The starting design was a 67-residue minibinder, built from a helix and several β-strands and modelled against a Mut7-C RNAse domain-containing protein from Chloroflexota (possibly a single domain of it).

Target sequence: MPVARADFGMYTPPLYNRTVDEPCFLVDQNVGKLARWLRLLGYDAAFFTGEDDSRMVKQALAENRIILTRDTAIQYRRVATSGRLKVVTFETEDAEVQMRQLLSRFQLVDFSRPFTRCLEDNSLLRPVDKPAALNRVPAYTFKTQDEFMECPVCCRVYWRGSHWQALERRLARFRHQ

Starting binder sequence: MRKKRERYEVEMSEKEFFSLLLKLKKRYSKKYVFKLSENMYFVVFYDDDGNEVKIFFSLDIAIAAVR

Backbone model:
């Protein structure tokens, strides 16, 4: 399984160039978990809610988005084989495998901007002054965090969580071997 | 010059990766862990000057290899 080890990234891209060639995605319903995960990394990932493949293709072309799907027929359309439409077709239904393939293929770690997009509706987040977050987040969160972002559409408030202790515990079992 | 020194995709054991994370934790003043799933994590380190290191990794392949 040599592919999985290519998921590590240690590159820090230049801040000035990151906005020019960022991929934008159109996420099919059969790979729907990818939309939330891509938004978590700061990518523009629209979720396709239409009823048929032709509408999805039209939307992707109009909005210059890369289609993410398990539907194998789309990649064989003339617009896709000509290179005008970009499509990633997944052979697995395992969402974690799908995400790892995307991260490697598009170098998503390098150009990621976490904490910038609403996980629920894809909107760009905006800063919230800490006093304005009072009573909009759990009390412990308000006490311990000093940086808040909000979605201007759904009004959800976001903050940077930490799973550091859990991650350290999970990894520490290997240091004694 | 700095770009030639760093690689953004590196193969290493979980033990080597844990050692790297500890070095980065000591070097960088802030760190954030974003959990995508049970086995997928995204870690960002920041220093006071705004420099950052971003790392994605998956535990399920390494865990399977160890068992």

The binder's helix lay along the target's C-terminal helix, with binder Phe18 against target Leu171, Ala172 and Arg175. Its second strand brought Val33 to the target's His163, Trp164 and Leu167, and Leu36 to the target's Trp37 and Met99. From the fourth strand, binder Phe56 reached target Arg100, Leu103 and Val109. All structures here, like every gain, loss or lack of change, were computed rather than measured.

Each variant was made from the best design up to that point, called the working design, and compared with it. Substitutions always refer to the binder.

## Variant 1: V33N+F56Q

With V33N+F56Q, predicted affinity fell sharply. Both strand positions had offered nonpolar side chains to largely nonpolar target surfaces, Val33 near Trp164 and Leu167, and Phe56 near Leu103 and Val109. The variant could not be placed reliably on the target. Amides are costly to bury without hydrogen-bonding partners, which may explain the loss, although the two substitutions could not be judged separately. The starting design was retained.

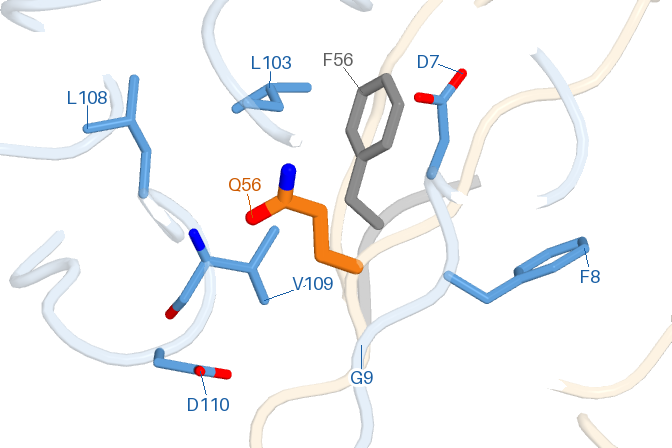
F56Q near target Phe8, Leu103 and Val109, with the variant laid onto the earlier pose, the old side chain gray, the new one orange and target residues blue. Dashes in these pictures mark polar contacts in a single prediction; the text goes by what most predictions agree on, which may be fewer bonds.

## Variant 2: R2I

R2I made the binder less likely to bind, by the model. Arg2, in the N-terminal loop, had made no consistent contact with the target, yet exchanging its charge for a branched hydrocarbon left the binding arrangement uncertain. The contacts offered no explanation, and Arg2 stayed.

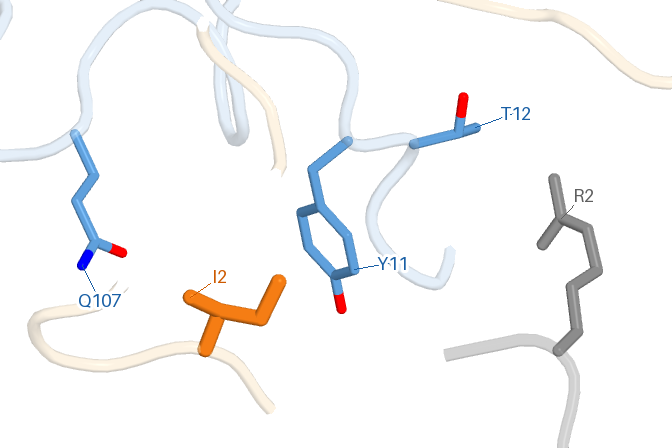
R2I overlaid on the earlier pose, with target Tyr11, Thr12 and Gln107.

## Variant 3: E52R

The charge reversal E52R brought a large fall in predicted affinity. Glu52, on the fourth strand, had no regular partner on the target, and no dependable complex emerged with arginine there. Added positive charge might have been unwelcome beside an arginine-rich target, but no specific contact showed this. The substitution was dropped.

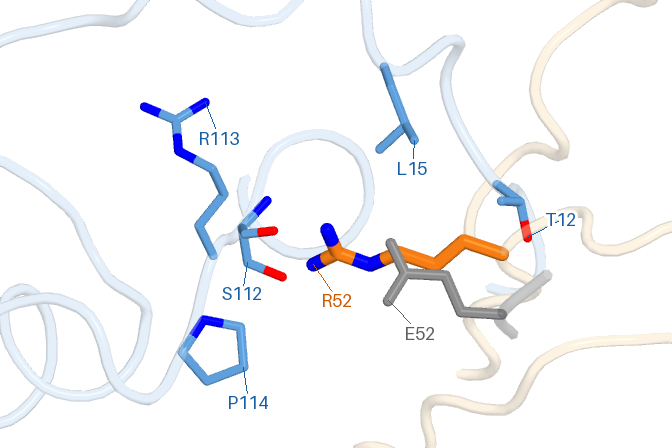
E52R superimposed on the earlier pose, with target Ser112, Arg113 and Pro114.

## Variant 4: Y32E

Predicted affinity rose with Y32E. On the second strand, Tyr32 had rested against the target's Arg160. Glutamate kept that contact and added a salt bridge, a plausible source of the gain, since a carboxylate complements arginine's positive charge.

The binder also shifted as a whole. Its Phe18 gained target Leu167 while leaving Arg175, and its Leu22 met target Leu171. Binder Asn39 lost a hydrogen bond to target Arg170, and binder Lys35 moved near that like-charged residue. This variant became the working design.

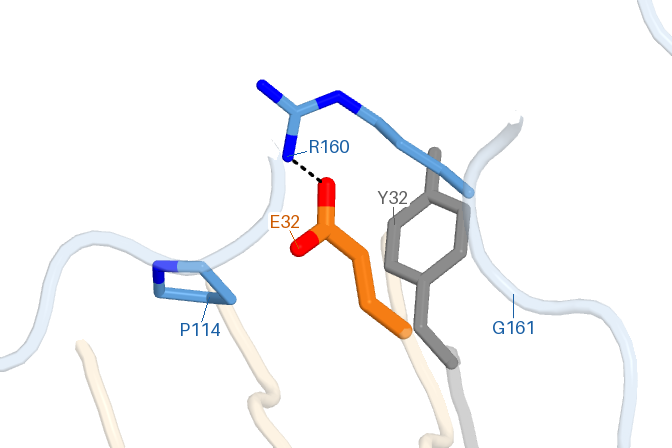
Y32E with target Arg160, Gly161 and Pro114.

## Variant 5: L22E+S58A

By the model, L22E+S58A was much less likely to bind. Helix residue Leu22 had been touching target Leu171, while Ser58 on the fourth strand was by now hydrogen-bonded to target Glu96. The pair thus put a charge at a hydrophobic contact and removed a bonding hydroxyl. With no trustworthy placement of the variant, neither effect could be singled out, and the working design stood.

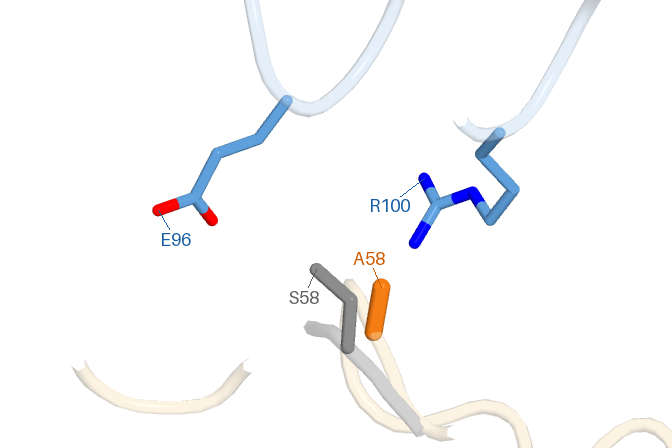
S58A laid onto the earlier pose, with target Glu96 and Arg100.

## Variant 6: E14W+F18W

E14W+F18W lowered predicted affinity steeply. On the binder's helix, Glu14 had formed a salt bridge with target Arg170 and touched Phe174, while Phe18 fitted against target Leu167 and Leu171. The model found no convincing arrangement for the variant. Two bulky indoles may have crowded the meeting of the helices, and the salt bridge was no longer possible. Neither tryptophan was kept.

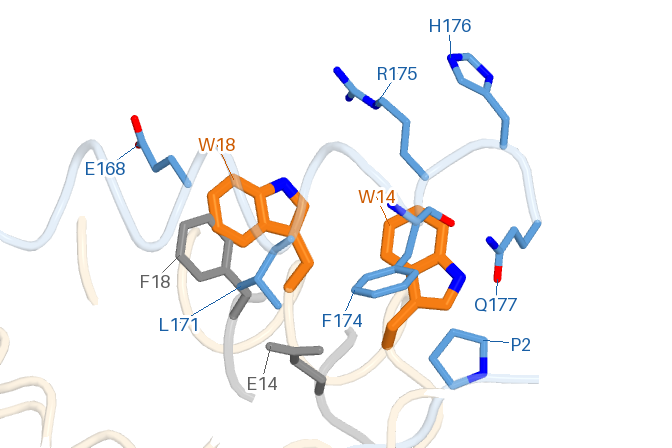
E14W+F18W with target Glu168, Leu171, Phe174 and Arg175.

## Variant 7: K54L+F56I

For K54L+F56I, the fall in predicted affinity was large. Lys54 had lain against target Val109 and hydrogen-bonded to the backbone of target Asp110 and Ser112. Its strand neighbor Phe56 had contacted target Met99 and Leu103. The variant's position on the target was unresolved. Leucine cannot donate side-chain hydrogen bonds, and isoleucine lacks the reach of a phenyl ring, so either could have contributed. Both were discarded.

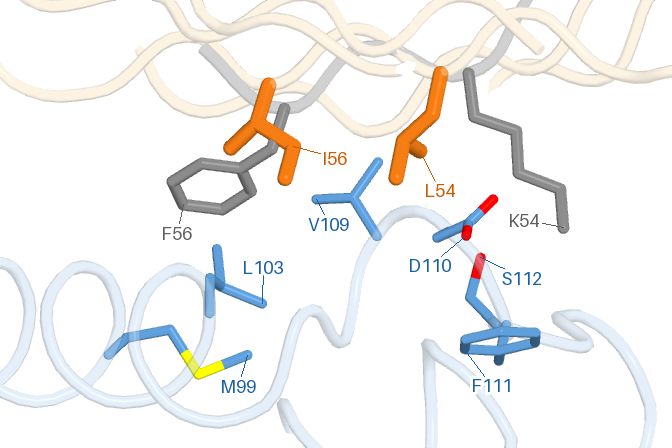
K54L+F56I placed on the earlier pose, with target Met99, Leu103, Val109, Asp110 and Ser112.

## Variant 8: S37T

S37T left predicted affinity essentially unchanged. Ser37, at the end of the second strand, had hydrogen-bonded to target Glu96. Threonine preserved the bond and also touched target Trp37. Elsewhere, binder Val10 met target Phe8 and binder Lys23 paired with target Asp7, without net benefit. Either small hydroxyl residue seemed to suit the site, and serine remained.

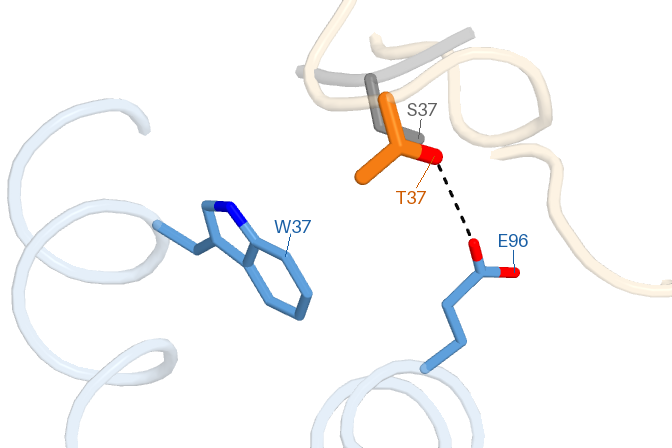
S37T with target Trp37 and Glu96.

## Variant 9: L36F+S58A

The binder became more likely to bind, by the model, with L36F+S58A. Leu36 had made a backbone hydrogen bond to target Trp37 and nestled against target Trp37 and Leu40. Phenylalanine kept these interactions and extended to target Leu41, suggesting that the hydrophobic patch had room for a larger side chain. Ala58 gave up serine's hydrogen bond to target Glu96, which was evidently dispensable in this combination.

Binder Val10 and Val66 also picked up target Phe8 and Val3, respectively. Fuller packing at position 36 was an attractive explanation, but L36F was not tested alone. Both substitutions were carried forward.

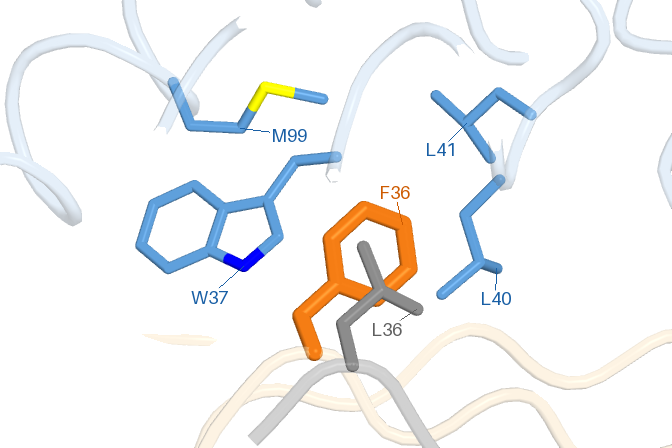
L36F with target Trp37, Leu40, Leu41 and Met99.

## Variant 10: I63L

Predicted affinity fell with I63L. On the fifth strand, Ile63 had touched the target's Leu103 and Val109, whereas leucine reached only Leu103. Binder Arg7 gained target Tyr16, but binder Phe36 lost its backbone hydrogen bond to target Trp37, and binder Val66 left target Val3. Moving a side-chain branch may therefore have disturbed the fit well beyond the site itself. Isoleucine was retained.

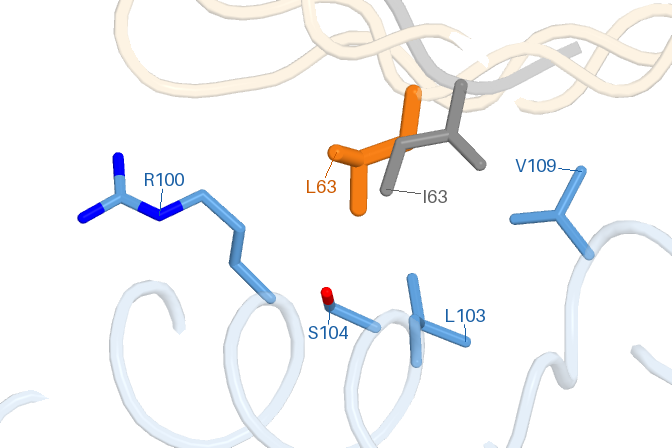
I63L with target Arg100, Leu103, Ser104 and Val109.

## Variant 11: K35E+N39K

K35E+N39K raised predicted affinity. Lys35, on the second strand, had leaned on target His163, and glutamate instead formed a salt bridge with target Arg170. In the following loop, Asn39 had lacked a stable partner, and lysine only grazed target Glu96. Binder Glu38 gained a backbone hydrogen bond to target Arg170, while binder Glu14 lost its salt bridge to that residue.

An acid at position 35 plausibly suited this basic neighborhood better than lysine had, though the credit belonged to the pair. Both entered the working design.

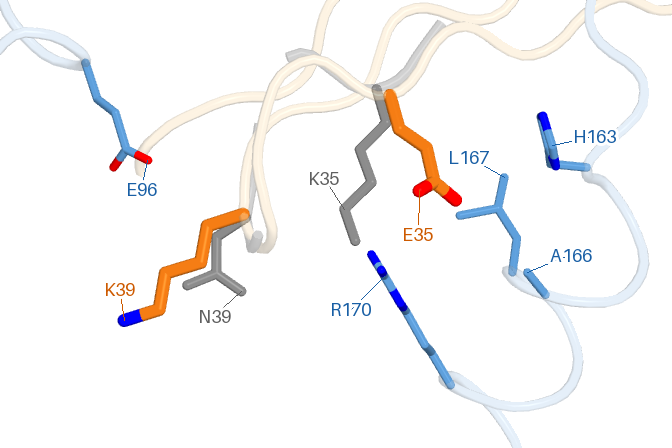
K35E+N39K with target Glu96, His163 and Arg170.

## Variant 12: R7Y+V10L

A large drop in predicted affinity followed R7Y+V10L, both on the first strand. Arg7 had formed a salt bridge with target Asp110, whereas tyrosine lay against target Gln107. Leu10 kept valine's contact with target Phe8 and added Tyr11, while binder Phe56 lost target Met99. The broken charge pair was a likely cost, though the larger leucine could also have mattered. The working design was unchanged.

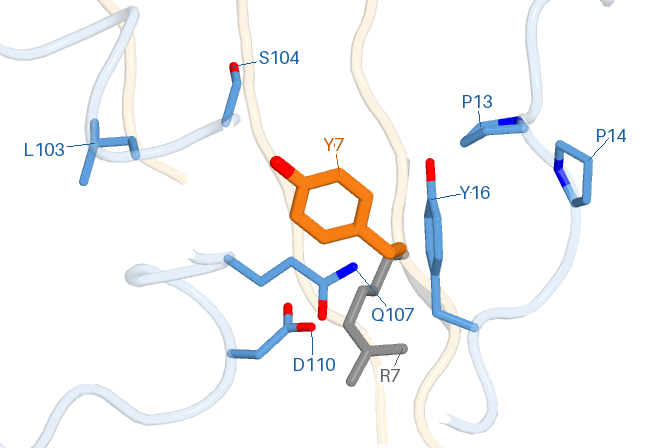
R7Y with target Tyr16, Gln107 and Asp110.

## Variant 13: L22E

L22E, this time alone, was less likely to bind, by the model. Glutamate still touched target Leu171, as leucine had, and it gained a salt bridge with target Arg175. However, binder Lys25 now sat near that same positive charge, and the salt bridge to target Arg170 passed from binder Glu35 back to Glu14.

The new ion pair apparently did not repay these rearrangements and the loss of a nonpolar partner for target Leu171. This suggested that L22E had also contributed to the fall in variant 5. Leu22 stayed.

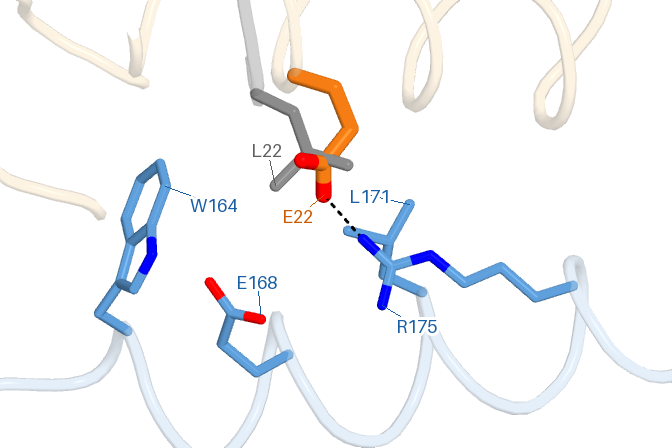
L22E with target Trp164, Glu168, Leu171 and Arg175.

## Variant 14: F17A+A64I

With F17A+A64I, predicted affinity went up. Helix position 17 had no persistent target contact as either phenylalanine or alanine. On the fifth strand, Ala64 had already touched target Phe8, and isoleucine offered that ring more hydrocarbon surface. Binder Phe18 regained target Arg175, while binder Glu6 lost a salt bridge to target Arg5 and binder Phe56 left target Met99.

Better coverage of target Phe8 could explain the rise, but an indirect effect of removing the binder's Phe17 ring could not be excluded. The pair was adopted.

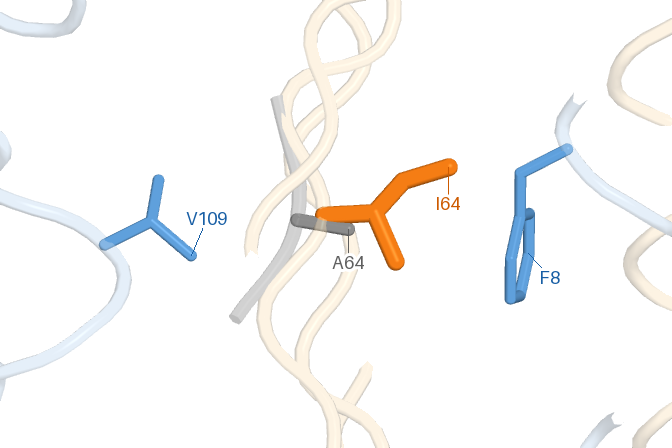
A64I with target Phe8 and Val109.

## Variant 15: I63L

On this newer background, I63L made no appreciable difference to predicted affinity. Leucine again kept target Leu103 and lost Val109, but now it also touched target Ser104, and the distant losses of variant 10 did not recur. Losing that Val109 contact was therefore not always costly, and the effect seemed to depend on the surrounding sequence. Ile63 remained in place.

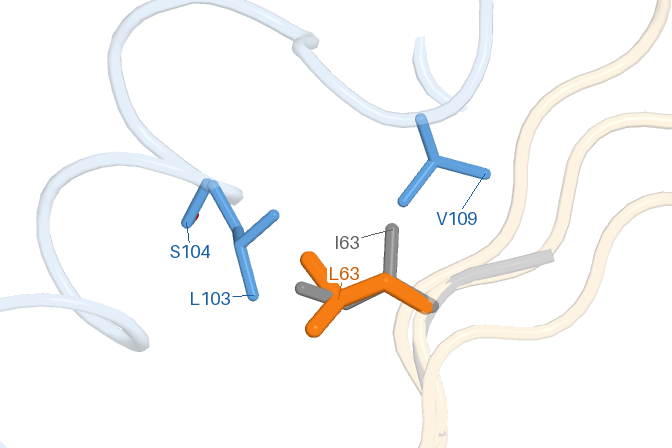
I63L with target Leu103, Ser104 and Val109.

## Variant 16: E14L+L59A

E14L+L59A reduced predicted affinity. Leu14 preserved the helix's contact with target Phe174 but could not keep glutamate's salt bridge, by then with target Arg173. Loop residue Leu59 had covered target Glu96, Val97 and Arg100, with a backbone hydrogen bond to the last, whereas alanine merely brushed Glu96.

The binder shifted, and new contacts from its Arg7 and Glu9 to target Phe111, Gln107 and Val109 did not compensate. The lost charge pair, the reduced packing or both could have been responsible. Neither substitution was kept.

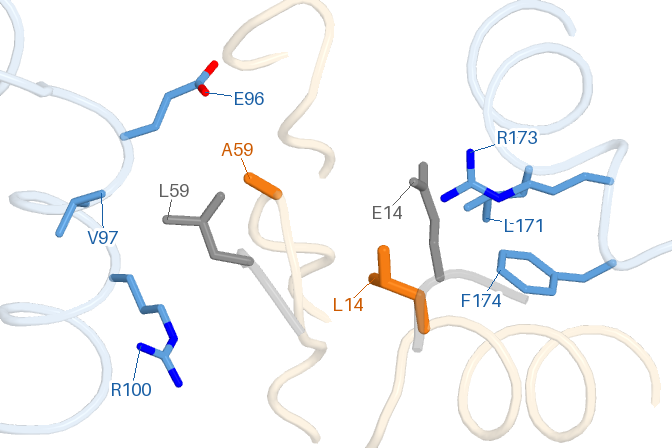
E14L+L59A with target Glu96, Val97, Arg100, Arg173 and Phe174.

## The final design and what the target favored

The best design overall was variant 14, which carried F17A+Y32E+K35E+L36F+N39K+S58A+A64I. Its predicted affinity was far higher than that of the starting design, and its interface was modelled with confidence.

Final binder sequence: MRKKRERYEVEMSEKEAFSLLLKLKKRYSKKEVFEFSEKMYFVVFYDDDGNEVKIFFALDIAIIAVR

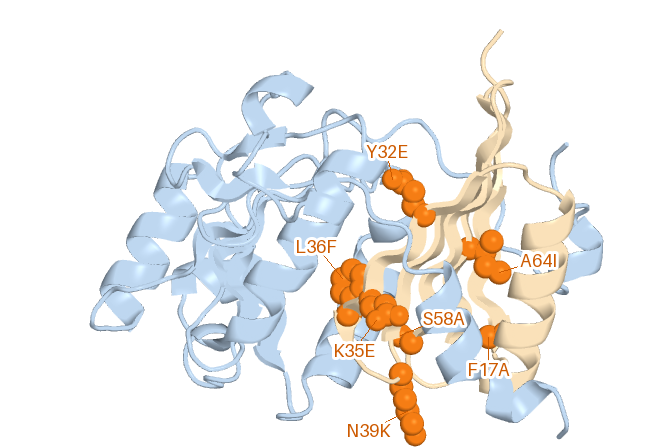
The final complex, with the target pale blue, the binder pale orange and side chains that differ from the start shown as orange spheres.

The predictions favored nonpolar side chains of suitable size across a broad interface. Binder Phe36 covered target Trp37, Leu40 and Leu41, while binder Phe56 and Ile63 met target Leu103 and Val109. Binder Phe18 and Val33 lay along the target's C-terminal helix, binder Ile64 against target Phe8, and binder Leu59 against target Val97 and Arg100. Leucine was preferred to glutamate at binder position 22.

Around these patches, the model favored complementary polar groups. Acids at binder positions 32, 35 and 14 faced target Arg160, Arg170 and Arg173, respectively, and binder Arg7 paired with target Asp110. Binder Lys54 donated hydrogen bonds to the target's backbone, and a small hydroxyl residue at binder position 37 served target Glu96.

The predictions disfavored polar replacements at hydrophobic contacts, paired tryptophans at binder positions 14 and 18, and variants that removed the polar groups of binder Arg7, Glu14 or Lys54. Much of this evidence came from double substitutions, so individual assignments remained inferences. R2I and E52R were also changes to avoid, even though neither original residue made steady contact with the target.